# Editing a nanobody against a ketosteroid isomerase-related protein

The target is a ketosteroid isomerase-related protein from Pseudomonadota.

Target sequence: MSETHKTILQKANAAITQGDCEGFLAFCTDDTQWNFVGDRTLSGKQAVREWMATAYKEPPRFEVHRLIADGDFLSAVGEITLKDEAGKTARHAYCDVWRFRDGKLAELQAFVVEARLEGDAPARQG

Starting nanobody, numbered sequentially along its chain: DVQLVESGGGLVQPGGSLRLSCAASESISSDDIMAWYRQGPGEQRELVAVILDGGSTAYADSVKGRFTISRDNAKNMVYLLMSNLRPEDTAVYYCNRIADDPWGQGTQVTVSS

Co-folded model of the target and the binder:
Amino acid sequence: MSETHKTILQKANAAITQGDCEGFLAFCTDDTQWNFVGDRTLSGKQAVREWMATAYKEPPRFEVHRLIADGDFLSAVGEITLKDEAGKTARHAYCDVWRFRDGKLAELQAFVVEARLEGDAPARQG
Amino acid sequence: DVQLVESGGGLVQPGGSLRLSCAASESISSDDIMAWYRQGPGEQRELVAVILDGGSTAYADSVKGRFTISRDNAKNMVYLLMSNLRPEDTAVYYCNRIADDPWGQGTQVTVSS
């Protein structure tokens, strides 16, 4: 199933790059649950659809650097670039841990961090 | 809208074989991931076999070595050849595209002596 899960995610991502959010959702279970760690949890396709309508006003640009599959889990590691309401582009590093159920995307744990320039981290106690 | 109709189920003795068919109302894209699922009495529907757009296949552990999924895009058909059937294979079997939410009626397979 590991190769199958990679192929499914790749097809779902292709829908997003074409601006087809419903095409991505077709690969999700009806009860899909997305946890953006440290931000919010979205429960069910309708919640995800509403979030996408806001977050993906334009199709995001993203690059997948690694796919790591084991059992029901697939981790996708890469970068994603989004525009905000003011048109400002922001780059993020991400790690999405997907759990599949019966060939569909059932759960997401998303770790999304803003990309930082070298040396920009605040000084920290030694 | 593609309609998928399952057939070929029936009553079979343990150790027997059946070939299930899935007919599509329109051409199935060679890019579609096609799958067979089953739902036993009182159980949740589970994925048993998939065939990818490149022709690669994968199976649930419970059916590996006994079931074979195949497709004939010219005939708009997907098949599941089931061999060495066991009572625990008793279920309603469904065909679907991975990214297609609507379910057909399925076809009943009953394995009993």

Nothing here is measured: the structures are computed, and every judgment about binding is drawn from them.

## L52V and A58L

In the binder's CDR2, Leu52 rests against the target's Thr4, and Ala58 against its Met1. What happens when the first shrinks and the second grows?

The mutant ranks far lower than the starting design. Val52 touches the target's Thr4 and Thr7, and Leu58 reaches Met1, Thr4 and His5. However, the pose shifts, and the binder's framework Leu47 loses its backbone hydrogen bond to target Asp102. The added contacts may come at the cost of the overall fit.

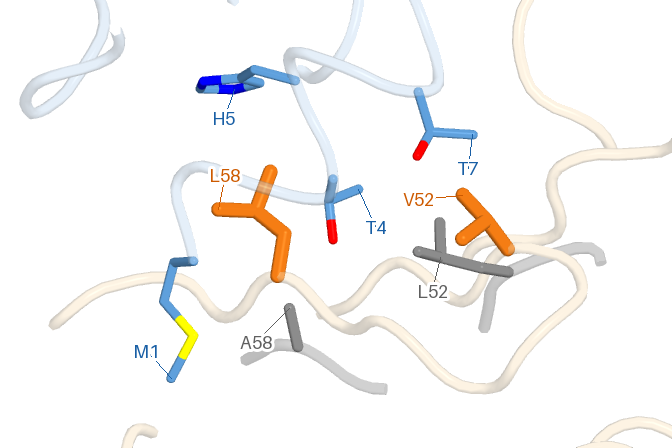
L52V and A58L near target Met1, Thr4, His5 and Thr7, with old side chains gray, new ones orange and target residues blue. In every panel, a dashed line is a polar contact in that particular model; the discussion ignores those that don't recur across predictions.

## A58N and I98L

Binder Ala58 touches the target's Met1, while Ile98 in CDR3 lies against its Ile8 and Phe27. How does a polar amide at 58 fare alongside an isomer of isoleucine at 98?

Predicted affinity falls. Asn58 still meets Met1, but Leu98 keeps only Ile8, and binder Ile33 loses its own contact with Ile8. Thinner hydrophobic packing is a plausible cause, though either edit could contribute.

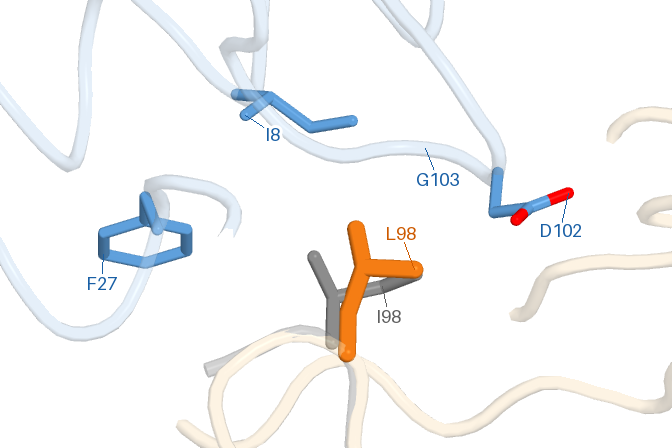
I98L with target Ile8, Phe27, Asp102 and Gly103.

## D53W

Asp53 in the binder's CDR2 forms a salt bridge with the target's Lys11. Can tryptophan's broad ring take its place?

This mutant is far inferior by the score, and no reliable complex emerges. The charge pair is gone, and the ring may be too bulky for this spot.

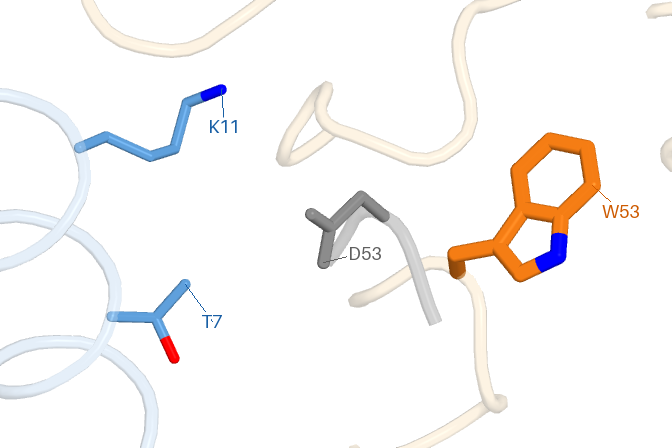
D53W beside target Thr7 and Lys11.

## L52A and Y59H

Binder Leu52 leans on the target's Thr4, and Tyr59, also in CDR2, only grazes Met1. What do smaller side chains at both positions bring?

The pair ranks lower. Ala52 has no consistent partner, while His59 brushes Met1 and Thr4. Binder Ala58 moves from Met1 to Thr4, and Leu47 loses both its hydrogen bond and its packing with target Asp102. Leucine may help seat the binder, but its loss is not tested alone.

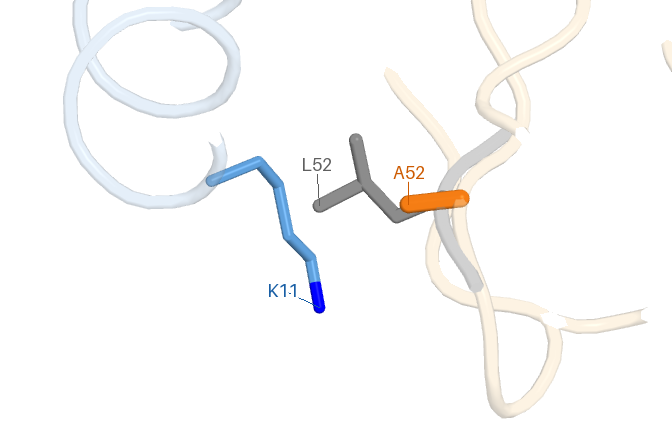
L52A with target Lys11, the old binder laid onto the new pose.

## D101E

Asp101 in the binder's CDR3 pairs with the target's Lys45 and Lys104, close to the like-charged Asp30. Does a longer acid change the balance?

Predicted affinity holds about level. Glu101 keeps the Lys104 bridge, loses Lys45 and remains near Asp30, while binder Val50 gains contact with target Met1. Either acid seems to serve, and the starting design remains the best design so far.

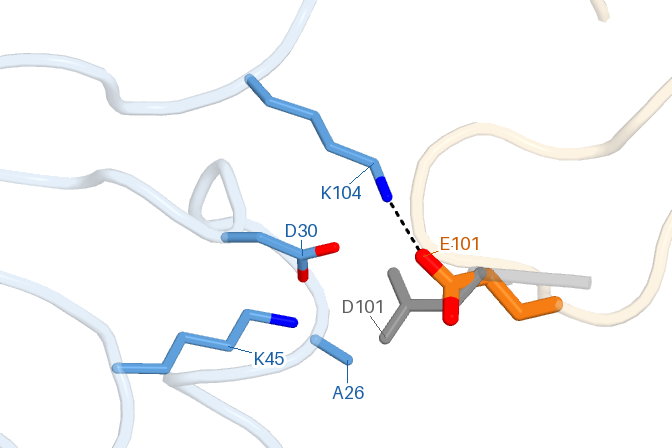
D101E among target Ala26, Asp30, Lys45 and Lys104.

## A99L and D100Y

In the binder's CDR3, Ala99 sits against the target's helical Ala26 and Phe27, and Asp100 hardly reaches Lys104. What comes of enlarging both?

The mutant ranks much lower, and the model cannot place it with confidence. Crowding is one possibility and the lost negative charge another; the two edits cannot be separated.

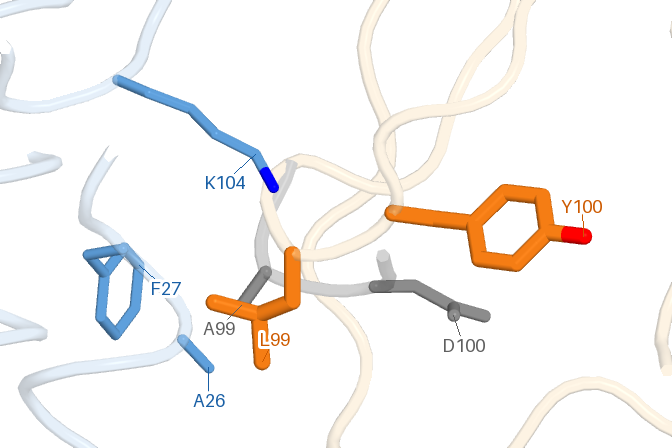
A99L and D100Y near target Ala26, Phe27 and Lys104.

## I98P

Binder Ile98 spans the target's Ile8 and Phe27. How does proline, compact and rigid, do here?

It is inferior by the score. Pro98 touches Ile8 but not Phe27, just as Leu98 does. Isoleucine's shape probably matters because it reaches both.

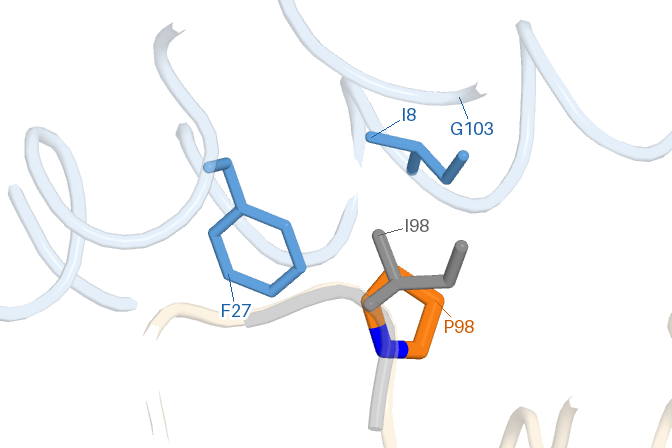
I98P with target Ile8, Phe27 and Gly103.

## A58S and I98D

Binder Ala58 contacts the target's Met1, and Ile98 its Ile8 and Phe27. What if the first gains a hydroxyl and the second becomes an acid?

Predicted affinity falls steeply, with no dependable pose. Asp98 is the likelier cause, since putting a charge against hydrophobic residues is costly, but Ser58 may share in the loss.

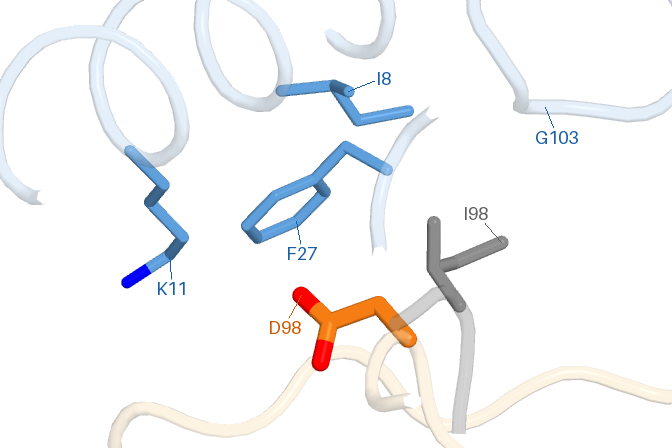
I98D near target Ile8, Lys11, Phe27 and Gly103, the mutant laid onto the earlier design's pose.

## I33F and Y59W

Ile33 in the binder's CDR1 nestles against Ile8 and Lys11 on the target's first helix, while Tyr59 skims Met1. What is the effect of a larger, aromatic side chain at each?

The mutant is far inferior by the score, and its placement is uncertain. Phe33 may crowd the helix, although this pair alone cannot show which edit matters.

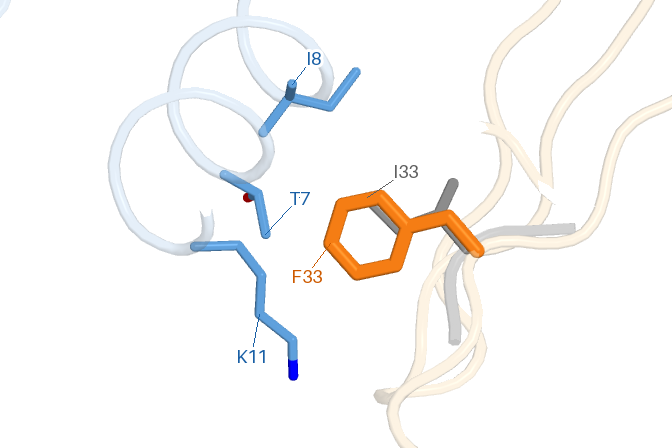
I33F beside target Thr7, Ile8 and Lys11.

## L52Y

Binder Leu52 meets the target's Thr4 on that same helix. How does tyrosine, with its ring and hydroxyl, compare?

It ranks far lower and yields no trustworthy pose. Either the ring's bulk or the polar tip could be at fault.

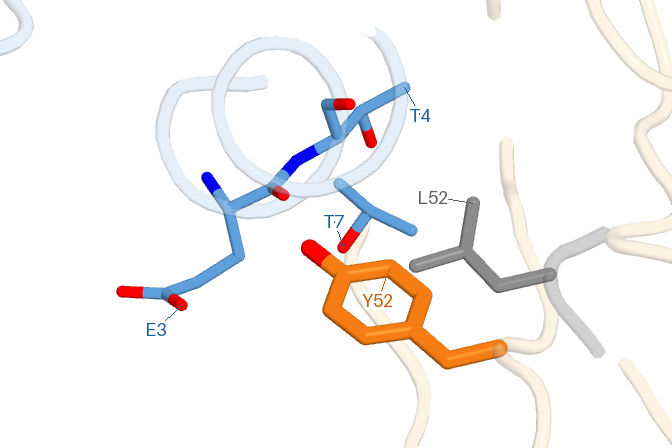
L52Y near target Glu3, Thr4 and Thr7.

## I98T

Threonine branches at the same carbon as binder Ile98, which contacts the target's Ile8 and Phe27. Is that resemblance enough?

Predicted affinity falls sharply, and the model finds no convincing complex. Threonine is shorter and polar. Both polar replacements at 98 accompany larger losses than the nonpolar ones, suggesting that this patch needs a hydrophobic partner.

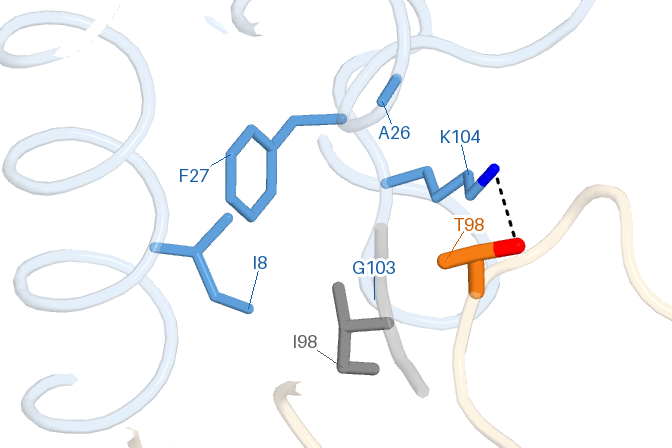
I98T with target Ile8, Ala26, Phe27, Gly103 and Lys104.

## L52F

Phenylalanine offers a ring without a hydroxyl in place of binder Leu52, which touches the target's Thr4. What difference does that make?

The mutant is again far inferior by the score, with no settled pose. Since both rings fare alike, bulk or shape is a likelier problem than polarity. The starting design is still the best design so far.

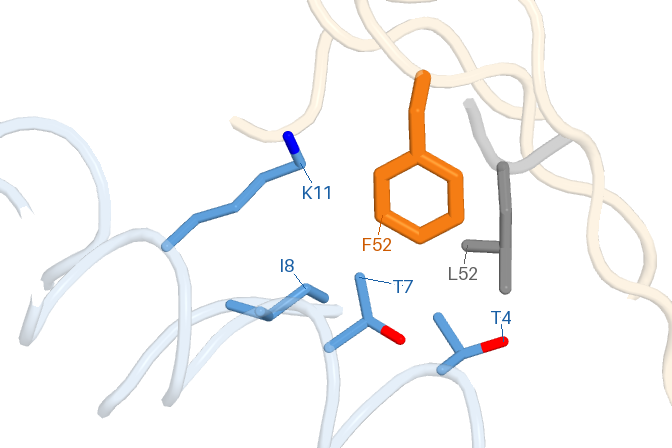
L52F alongside target Thr4, Thr7, Ile8 and Lys11.

## D31E and A58E

Asp31 in the binder's CDR1 makes a backbone hydrogen bond to the target's Lys11, and Ala58 touches Met1. What does glutamate do at both?

Predicted affinity rises, and this mutant becomes the best design so far. Glu31 keeps the same bond. Glu58 lies against the target's Met1 and Glu3, hydrogen-bonds to the backbone of Ser2, Glu3 and Thr4, and makes a further bond to Thr4. Binder Val50 gains Met1, while Ile33 loses Ile8.

The first turn of a helix has unpaired backbone NH groups that suit a carboxylate. Glu58 appears to cap the target's helix this way, which the leucine, asparagine and serine mutants give no sign of doing. That is the likely source of the gain, though D31E is not separated from it.

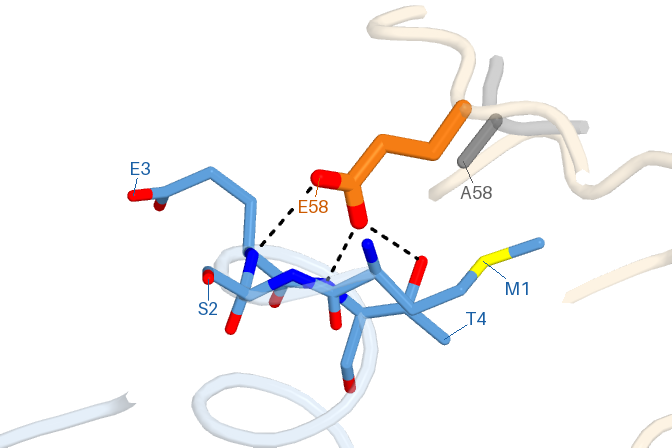
A58E with target Met1, Ser2, Glu3 and Thr4.

## A99P

With both glutamates in place, binder Ala99 contacts the target's Ala26 and Phe27. How does proline behave at this CDR3 position?

The mutant ranks higher, so A99P is carried forward. Pro99 keeps both contacts. The binder's framework Tyr37 now touches target Asp102 and hydrogen-bonds to its backbone, and Leu52 reaches target Thr7. Proline may steady the loop while adding little bulk, and unlike at 98 it gives up no partner.

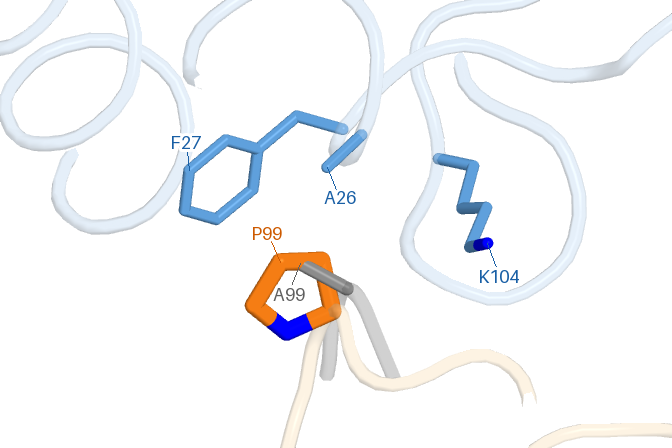
A99P near target Ala26, Phe27 and Lys104.

## I33L

In the best design so far, binder Ile33 touches the target's Thr7 and Lys11. Does moving its branch point matter?

The ranking is essentially unchanged, and Ile33 stays. Leu33 adds the target's Ile8, but binder Leu52 loses Thr4, so the changes may cancel.

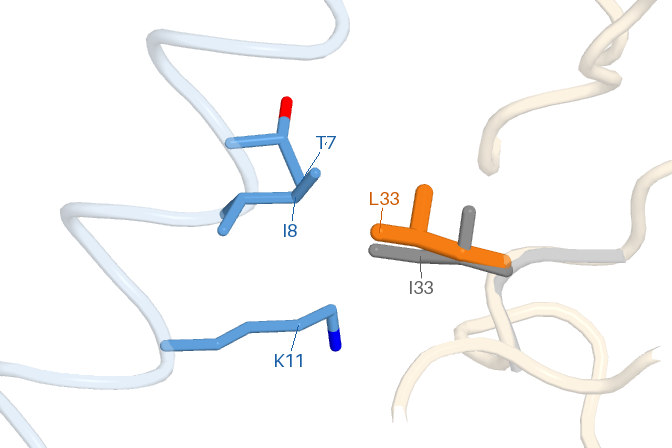
I33L beside target Thr7, Ile8 and Lys11.

## D53P

Binder Asp53 still holds its salt bridge with the target's Lys11. What follows from trading it for proline?

This mutant is superior by the score and becomes the best design so far. Pro53 only skims the target's Thr7 and Lys11, while binder Ile33 regains Ile8. These contacts do not fully explain the gain; proline may favor a useful CDR2 shape. The bridge is evidently dispensable here, which suggests that tryptophan's trouble is its size.

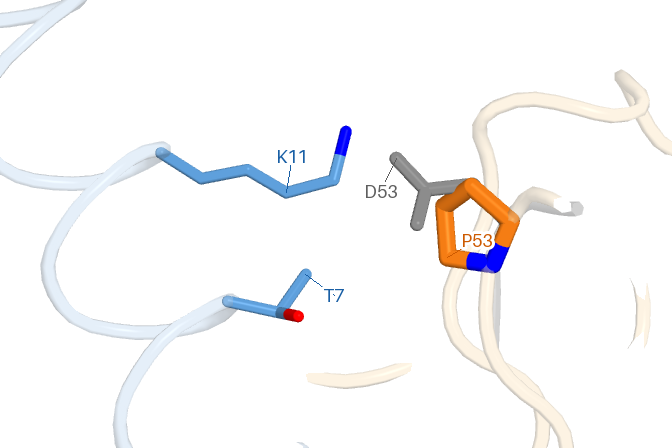
D53P near target Thr7 and Lys11.

## Y59W

Binder Tyr59 makes only glancing contact with the target's Met1. What does tryptophan do there as a single edit?

Predicted affinity stays about the same, and the edit is not kept. Trp59 likewise grazes Met1. This points to I33F as the problem in the earlier pair, although the surrounding design now differs.

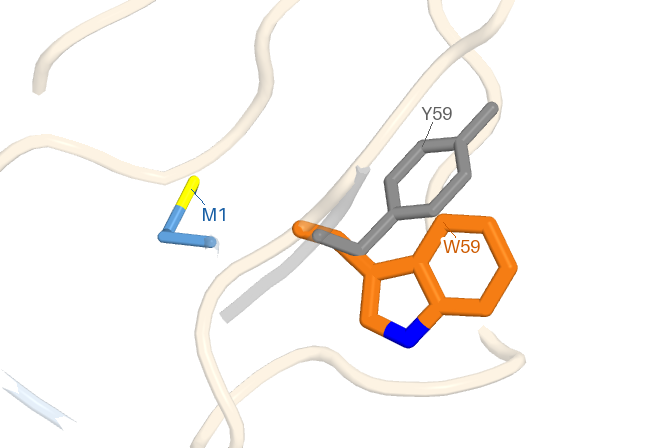
Y59W with target Met1.

## Y59V

Valine removes the ring from binder Tyr59, which lightly touches the target's Met1. How does the smaller residue fare?

It ranks about level, so Tyr59 stays. Val59 also just brushes Met1, and the position seems too peripheral for size to matter much.

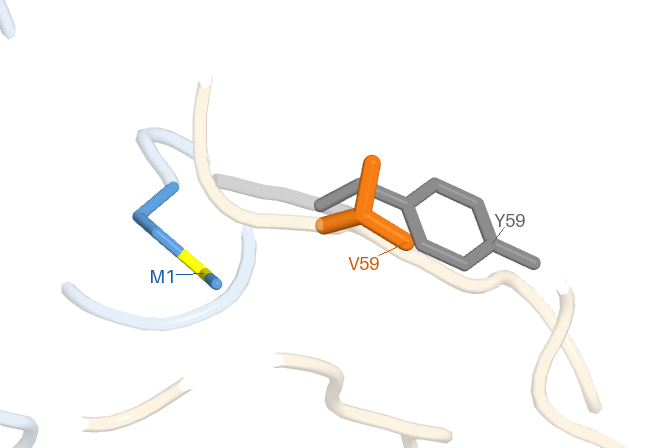
Y59V with target Met1.

## The resulting design

The best design overall carries D31E, D53P, A58E and A99P. It ranks far higher than the starting nanobody, and its interface is predicted with confidence.

Final sequence: DVQLVESGGGLVQPGGSLRLSCAASESISSEDIMAWYRQGPGEQRELVAVILPGGSTEYADSVKGRFTISRDNAKNMVYLLMSNLRPEDTAVYYCNRIPDDPWGQGTQVTVSS

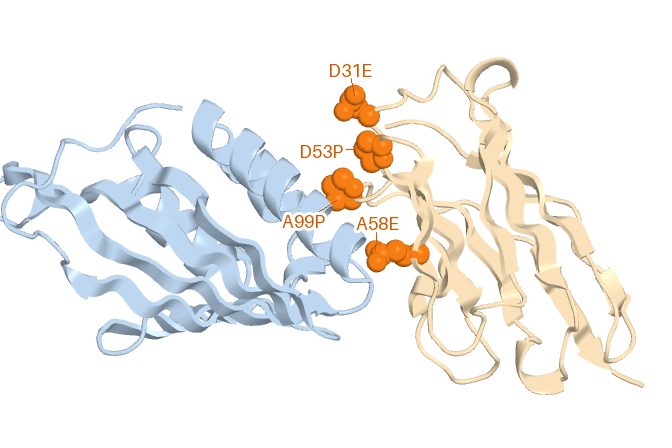
The whole final complex, with the target pale blue, the binder pale orange and the side chains that differ from the start as orange spheres.

## What this target wants from a binder

The predictions favor a binder that caps the target's first helix and lines it with medium-sized aliphatic side chains. Glutamate at binder position 58, introduced together with Glu31, supplies the cap at target Ser2 to Thr4. Binder Val50 covers Met1 and Thr4, Leu52 covers Glu3, Thr4 and Thr7, and isoleucine or leucine at 33 covers Thr7, Ile8 and Lys11. Glu31 bonds to Lys11 through the backbone.

In CDR3, the predictions favor isoleucine at 98 to span the target's Ile8 and Phe27, proline at 99 against Ala26 and Phe27, and either acid at 101 opposite Lys104. The binder's framework Tyr37 and Leu47 hold the target's loop at Asp102. Proline is preferred to the salt bridge at binder position 53, while 59 accepts small and large side chains.

They disfavor aromatic rings at binder position 52, tryptophan at 53 and polar residues at 98. On the weaker evidence of paired edits, they also argue against shrinking Leu52, placing phenylalanine at 33, or enlarging 99 and 100 together.